Target, an IrrE N-terminal-like domain-containing protein from the Bacteroidota/Chlorobiota group: MSPDLVKILSFLDEVGIEYELTPLSGESFLPGISIGNGRLLIDVAQLKHPGDVLHEAGHIAVELPEDRPKLSGNVEEHKPNAAKLEIGVILWTWAAIVYLDLDPAIVFHEEGYRGASTWYIEQFSQGNYIGLPLLKWMGLTGGPQSLEPFPHMTQWLRPAPEESLS

Starting binder, an 86-residue minibinder: MSEEERSDKDFARYFRGDLEALVKFIKQLIKMVSKMADEETRKEFIRLGKKLIKLAKNAKSEEEKEEVLKFADKVLDALEKVIGRR

Here is the predicted structure of the unmutated complex.
Amino acid sequence: MSPDLVKILSFLDEVGIEYELTPLSGESFLPGISIGNGRLLIDVAQLKHPGDVLHEAGHIAVELPEDRPKLSGNVEEHKPNAAKLEIGVILWTWAAIVYLDLDPAIVFHEEGYRGASTWYIEQFSQGNYIGLPLLKWMGLTGGPQSLEPFPHMTQWLRPAPEESLS
Amino acid sequence: MSEEERSDKDFARYFRGDLEALVKFIKQLIKMVSKMADEETRKEFIRLGKKLIKLAKNAKSEEEKEEVLKFADKVLDALEKVIGRR
């Protein structure tokens, strides 16, 4: 098991994202990873890019708590607003890369992101945080209790909307 | 919180009090998509961005502002279909 994957799995434990290390016998959207009932299913032997685990964790993280257990398969294909969440997931992943002190290329690898991996790394390294309004809207950063700007995260898992906010 | 405030469908309405910020955000997304889209798609989003700017600038009534939010939401959906592949 690679050192980067160990860091990522330790992070999932820290923030409360459930996962299971298990053989995957069917075809999956990504090599060695799937989502079932809101949990990551990881086949370490088939996993090509450890950073894909972090990105898929981001999809679980930005989902509303009440909907999170319903996540399965390719979340981008079947959700009314899944594409809007993808912009947020990309930036969430950057915050995680910074937090874990990972090489960004582990996540933004050359086989992903429609060939834009280097561009994402460049933009985020320069402080151009495309997607930040989405993370703020989700309640993940920039809230009243935040003392530091993004990439500091107030929390890693999207909270339920508060009933009494005005 | 109302169901509308808890829905992902309400993201554009996050900007209800600041249509200028909404326009700025969508312009940033158009810039991002332009790095991964073909020329025809890029031209389409530039046209959509210009239309959004005009609508937001001219919106005065609550009905006109609601129209801006609805249009912005459709532009966001289209942008994210281009972005939403790994």

The site combined a hydrophobic surface of the target (Ile87, Trp119, Tyr120, Pro133, Leu134 and Trp137) with polar residues such as Asp52, Glu56, Lys84 and Arg114. Binder helices 1 and 2 lay against the hydrophobic part, while helix 4 and the C-terminal tail met the polar part. All structures and binding effects described here were predicted by computation, and none was measured. Residues belong to the binder unless assigned to the target.

The first candidate carried R85Y, at a tail arginine that only grazed target Glu76. Predicted binding was essentially unchanged. The tyrosine brushed target Glu76 and Arg114, suggesting that neither side chain contributed much here, and the starting design remained the running best.

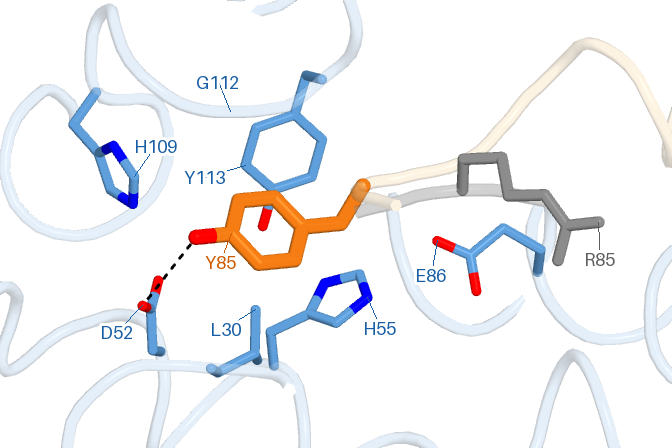
R85Y near target Asp52, His55 and Tyr113, with the old binder laid onto the new pose (old side chain gray, new one orange, target residues blue). Dashes in these pictures mark polar contacts in a single prediction; the description keeps to bonds found in a majority of the models.

F25Q and R86Q came next. Phe25, in helix 2, had packed against target Pro133 and Leu134, while Arg86 had formed salt bridges with target Asp52 and Glu56 and rested on His55 and Tyr113. Predicted affinity fell sharply, and the binder could not be placed reliably. Losing either the aromatic packing or the charge pairing could have been responsible.

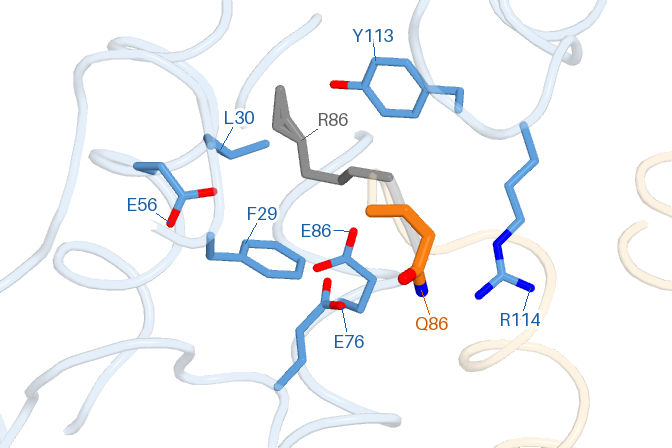
R86Q with target Phe29, Glu56 and Tyr113.

R86H changed the same terminal arginine alone. The modelled interaction was about as strong as before. Histidine lay against target Phe29, while Arg85 took over the contacts with target Asp52 and His55, which probably compensated. This cast suspicion on F25Q in the preceding pair, although histidine and glutamine need not behave alike.

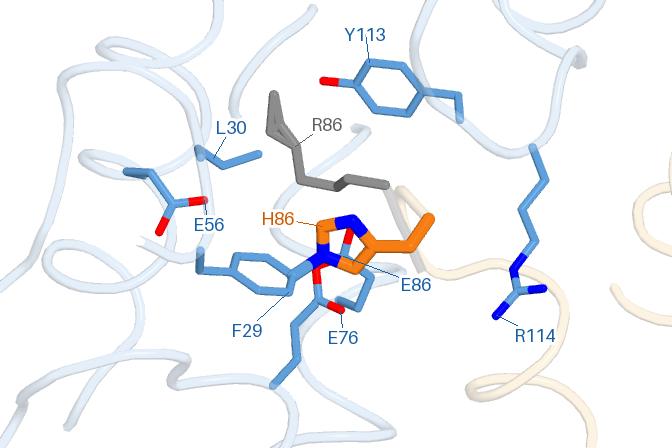
R86H with target Phe29, Glu56 and Tyr113.

The next candidate combined S7E, at a loop serine that skimmed target Trp137, with E80D, at a helix 4 glutamate resting on target Ala83. Predicted binding improved, making this the running best. Glu7 found no stable partner, but Asp80 kept the packing and added a hydrogen bond to the backbone of target Glu86. The shorter side chain may have positioned its carboxylate better, though neither substitution was tested alone.

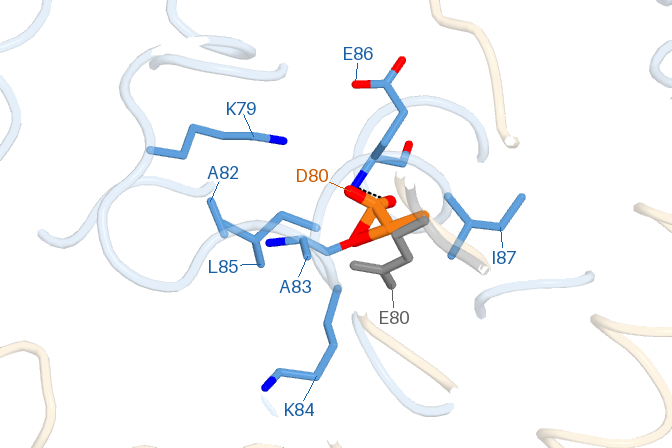
E80D with target Ala83, Leu85 and Glu86.

F15L and L29I altered a helix 1 phenylalanine on target Pro133 and a helix 2 leucine on target Ile87. The pair was computed to be strongly unfavorable. The binder shifted, Leu15 hardly reached target Pro133, Ile29 met target Ile130 instead, and Met32 lost target Ile87. Both replacements were hydrophobic, so shape was the likelier problem.

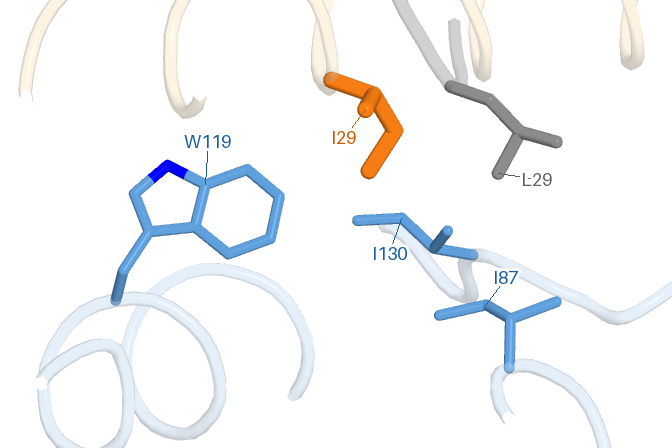
L29I with target Ile87, Trp119 and Ile130.

M36K was paired with K81V. Met36, in helix 2, had packed on target Tyr120, and Lys81, in helix 4, had marginal contact with target Arg114. Predicted affinity fell. Lys36 moved to target Ala116, while Val81 stayed marginal. A charged side chain may have suited this aromatic edge less well than methionine, but the valine could also have contributed.

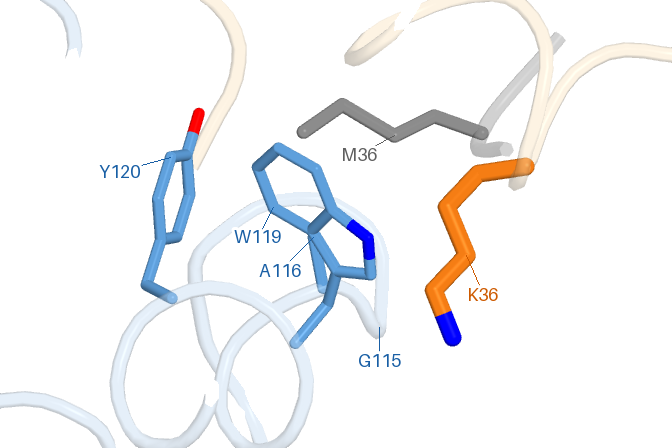
M36K with target Ala116, Trp119 and Tyr120.

I83M replaced a helix 4 isoleucine that lay against target Glu86. The modelled interaction got weaker. Methionine packed on target Ile87 instead, and Lys9 lost its contact with target Leu64. In this pose, the flexible chain may have fitted less snugly than the branched one.

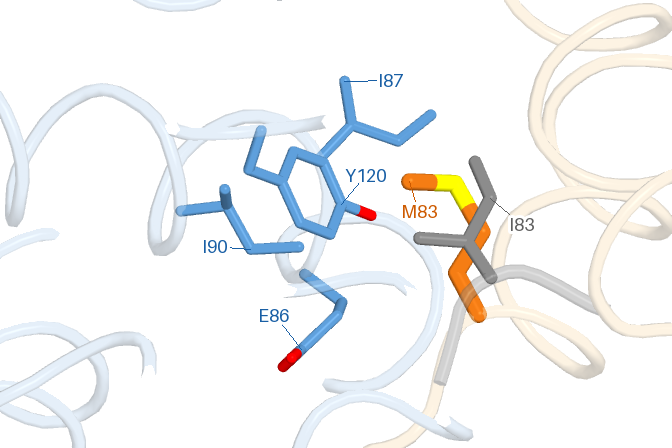
I83M with target Glu86, Ile87 and Tyr120.

D77F and R85H followed, at a helix 4 aspartate touching target Ala83 and the tail arginine, now salt-bridged to target Glu76. Predicted binding stayed about level. Phe77 spread across target Pro80, Asn81, Ala82 and Leu85, and His85 packed on target His55 and Tyr113 and hydrogen-bonded to Asp52 and Glu56. The lost salt bridge may have offset these gains, and the candidate was not kept.

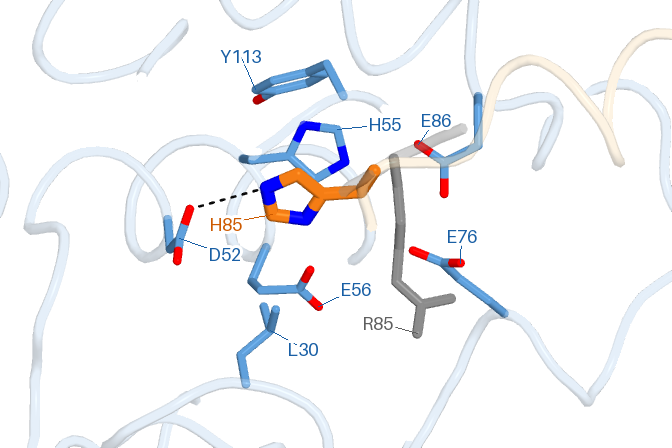
R85H with target Asp52, His55, Glu56 and Tyr113.

E3K and D8M replaced acidic residues of the N-terminal loop, neither of which had a persistent target contact. Predicted affinity rose, and the candidate became the running best. In a shifted pose, Lys3 formed a salt bridge with target Glu63 and packed on Asp67, while Met8 just reached target Asn81. Glu7 also paired with target Arg158. Removing negative charge near an acidic patch plausibly helped, although the two effects were not separated.

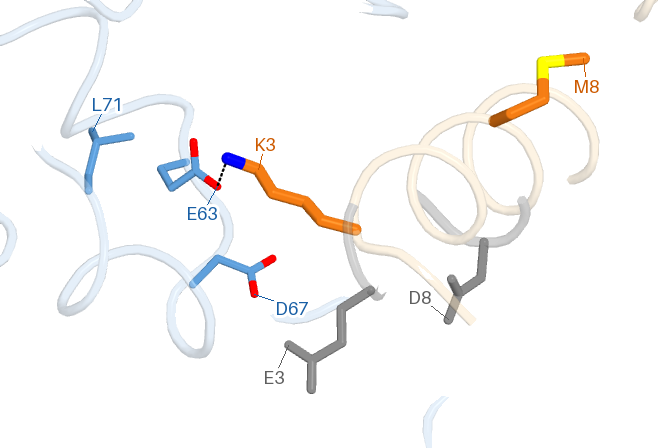
E3K and D8M, with the old binder laid onto the new pose and target Glu63, Asp67 and Leu71 drawn.

K3M and R6P were then tried in that loop, where Lys3 had paired with target Glu63 and Arg6 with target Glu66 and Asp67. Predicted binding was greatly reduced. Neither new residue held a target contact, and Asp10 lost a hydrogen bond to target Trp137. The acidic patch probably needed a cationic partner, and proline may also have restricted the backbone.

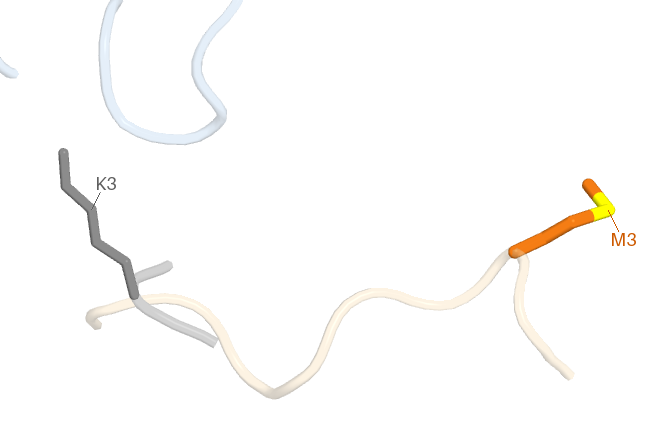
K3M, with the old binder laid onto the new pose and no target residue near enough to draw.

I83M was tried on this running best, in which Ile83 touched both target Glu86 and Ile87. It was computed to be unfavorable. Methionine retained only target Ile87, and Asp80 lost a hydrogen bond to target His78, consistent with a poorer local fit.

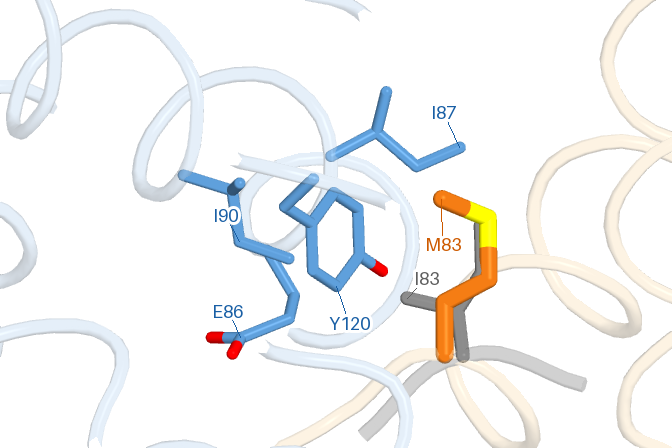
I83M with target Glu86, Ile87 and Ile90.

F15L was next made alone, removing a ring that packed on target Pro133 and Trp137. The modelled interaction became far weaker, and no dependable pose emerged. Leucine presumably could not replace the broad, flat surface that phenylalanine offered these rings. This substitution could therefore have accounted for the earlier decline alongside L29I.

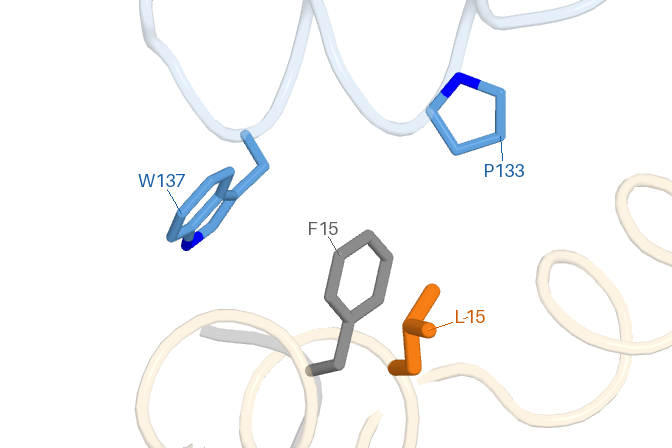
F15L with target Pro133 and Trp137.

L76I and G84R changed a helix 4 leucine resting on target Lys84 and a tail glycine loosely near target Glu86, Tyr113 and Arg114. Predicted affinity fell. Ile76 kept its contact and Arg84 made a backbone hydrogen bond to target Arg114, but Lys3 and Arg6 each lost a salt bridge, with Lys3 finding another. Reduced tail flexibility or a β-branched residue in the helix might have disturbed the fit.

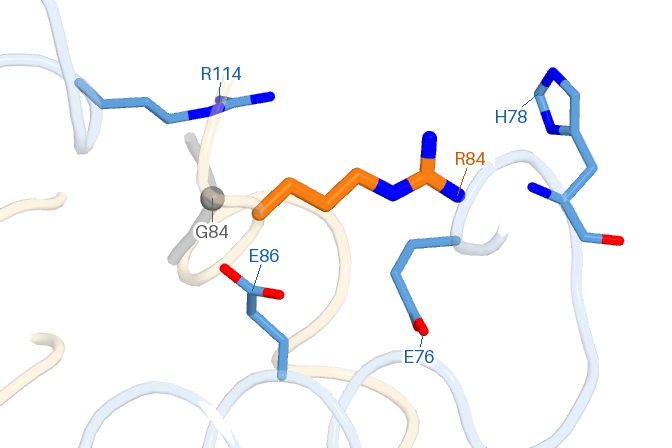
G84R with target Glu76, Glu86 and Arg114.

D10H replaced the loop aspartate that hydrogen-bonded to target Trp137. Predicted binding improved, giving a new running best. His10 had no lasting target contact, but the pose shifted and Met8 settled against target Asn81 and Lys84, with a backbone hydrogen bond to the latter. Lys3 left target Glu63 and Asp67. The benefit appeared indirect, perhaps through a rearranged loop.

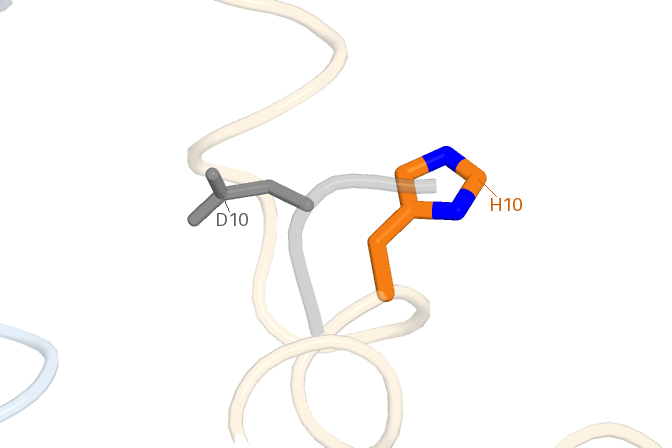
D10H, with the old binder laid onto the new pose and no target residue within drawing range.

I83M was applied to this design, where Ile83 packed only on target Ile87. Predicted affinity hardly moved, and isoleucine was retained. Methionine now reached target Ala83 and Glu86 as well as Ile87. Its cost thus seemed to depend on the pose, appearing where it gave up contact with target Glu86.

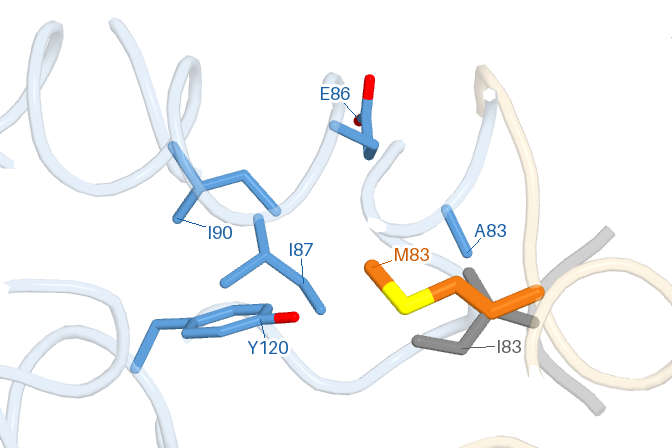
I83M with target Ala83, Glu86 and Ile87.

H10E and G84K altered two loop residues without stable target contacts. The modelled interaction weakened greatly. The binder shifted, Glu10 skimmed target Trp137, Lys84 lay on target Glu76, and Met8 lost its hold on target Lys84 and Leu85. Restoring an acid at position 10 may have undone the loop arrangement, though replacing Gly84 could also have mattered.

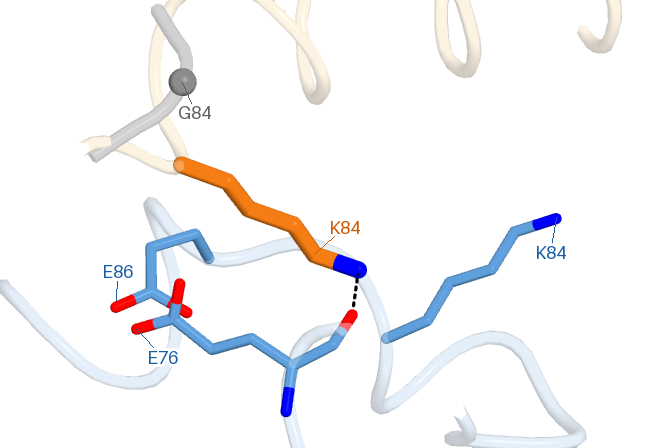
G84K near target Glu76, Lys84 and Glu86, with the old binder laid onto the new pose.

V33A and M36I were both in helix 2, where Val33 had no regular target contact and Met36 packed on target Arg114. Predicted binding was reduced. Ala33 remained out of contact, Ile36 scarcely reached target Arg114, and the pose moved, costing Met8 its contacts with target Asn81 and Leu85. Isoleucine may have lacked methionine's reach, or alanine may have loosened the binder's own packing.

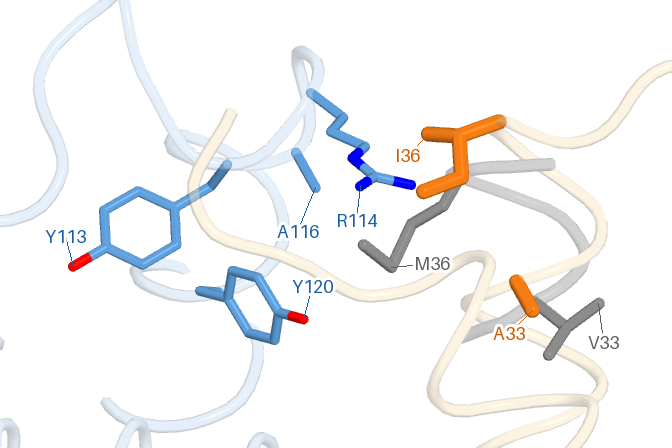
M36I and V33A with target Arg114, Ala116 and Tyr120.

The best design overall carried E3K, S7E, D8M, D10H and E80D. Its modelled interface was confident, and its predicted binding was far stronger than that of the start.

Final binder: MSKEEREMKHFARYFRGDLEALVKFIKQLIKMVSKMADEETRKEFIRLGKKLIKLAKNAKSEEEKEEVLKFADKVLDALDKVIGRR

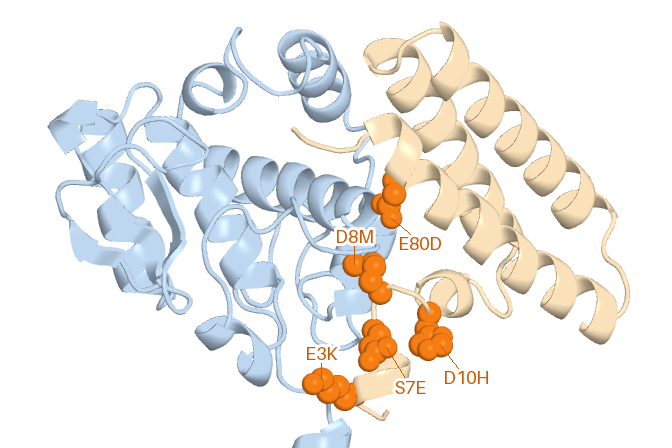
The final complex, with the target pale blue, the binder pale orange and side chains differing from the start as orange spheres.

Overall, the predictions favored an aromatic cluster of Phe11, Tyr14, Phe15 and Phe25 over target Pro133, Leu134 and Trp137, with the clearest evidence for Phe15. Met32 covered target Ile87, Trp119 and Tyr120, flanked by Met36 and Ile83, where methionine and isoleucine respectively were never bettered. In the N-terminal loop, the favored design had basic residues at positions 3 and 6, with Lys3 pairing with target Glu66, a hydrophobic Met8 against target Lys84, Leu85, Leu134 and Trp137, and histidine rather than an acid at position 10. In helix 4, Asp77 paired with target Lys84, and the short Asp80 hydrogen-bonded to the target backbone from Asn81 to Ala83. Tail positions 85 and 86 tolerated the aromatic replacements tried, without predicted gain. The predictions argued against leucine at position 15 and, on evidence from paired substitutions only, against a polar residue at 25, removal of both basic residues at 3 and 6, and long basic side chains in place of Gly84.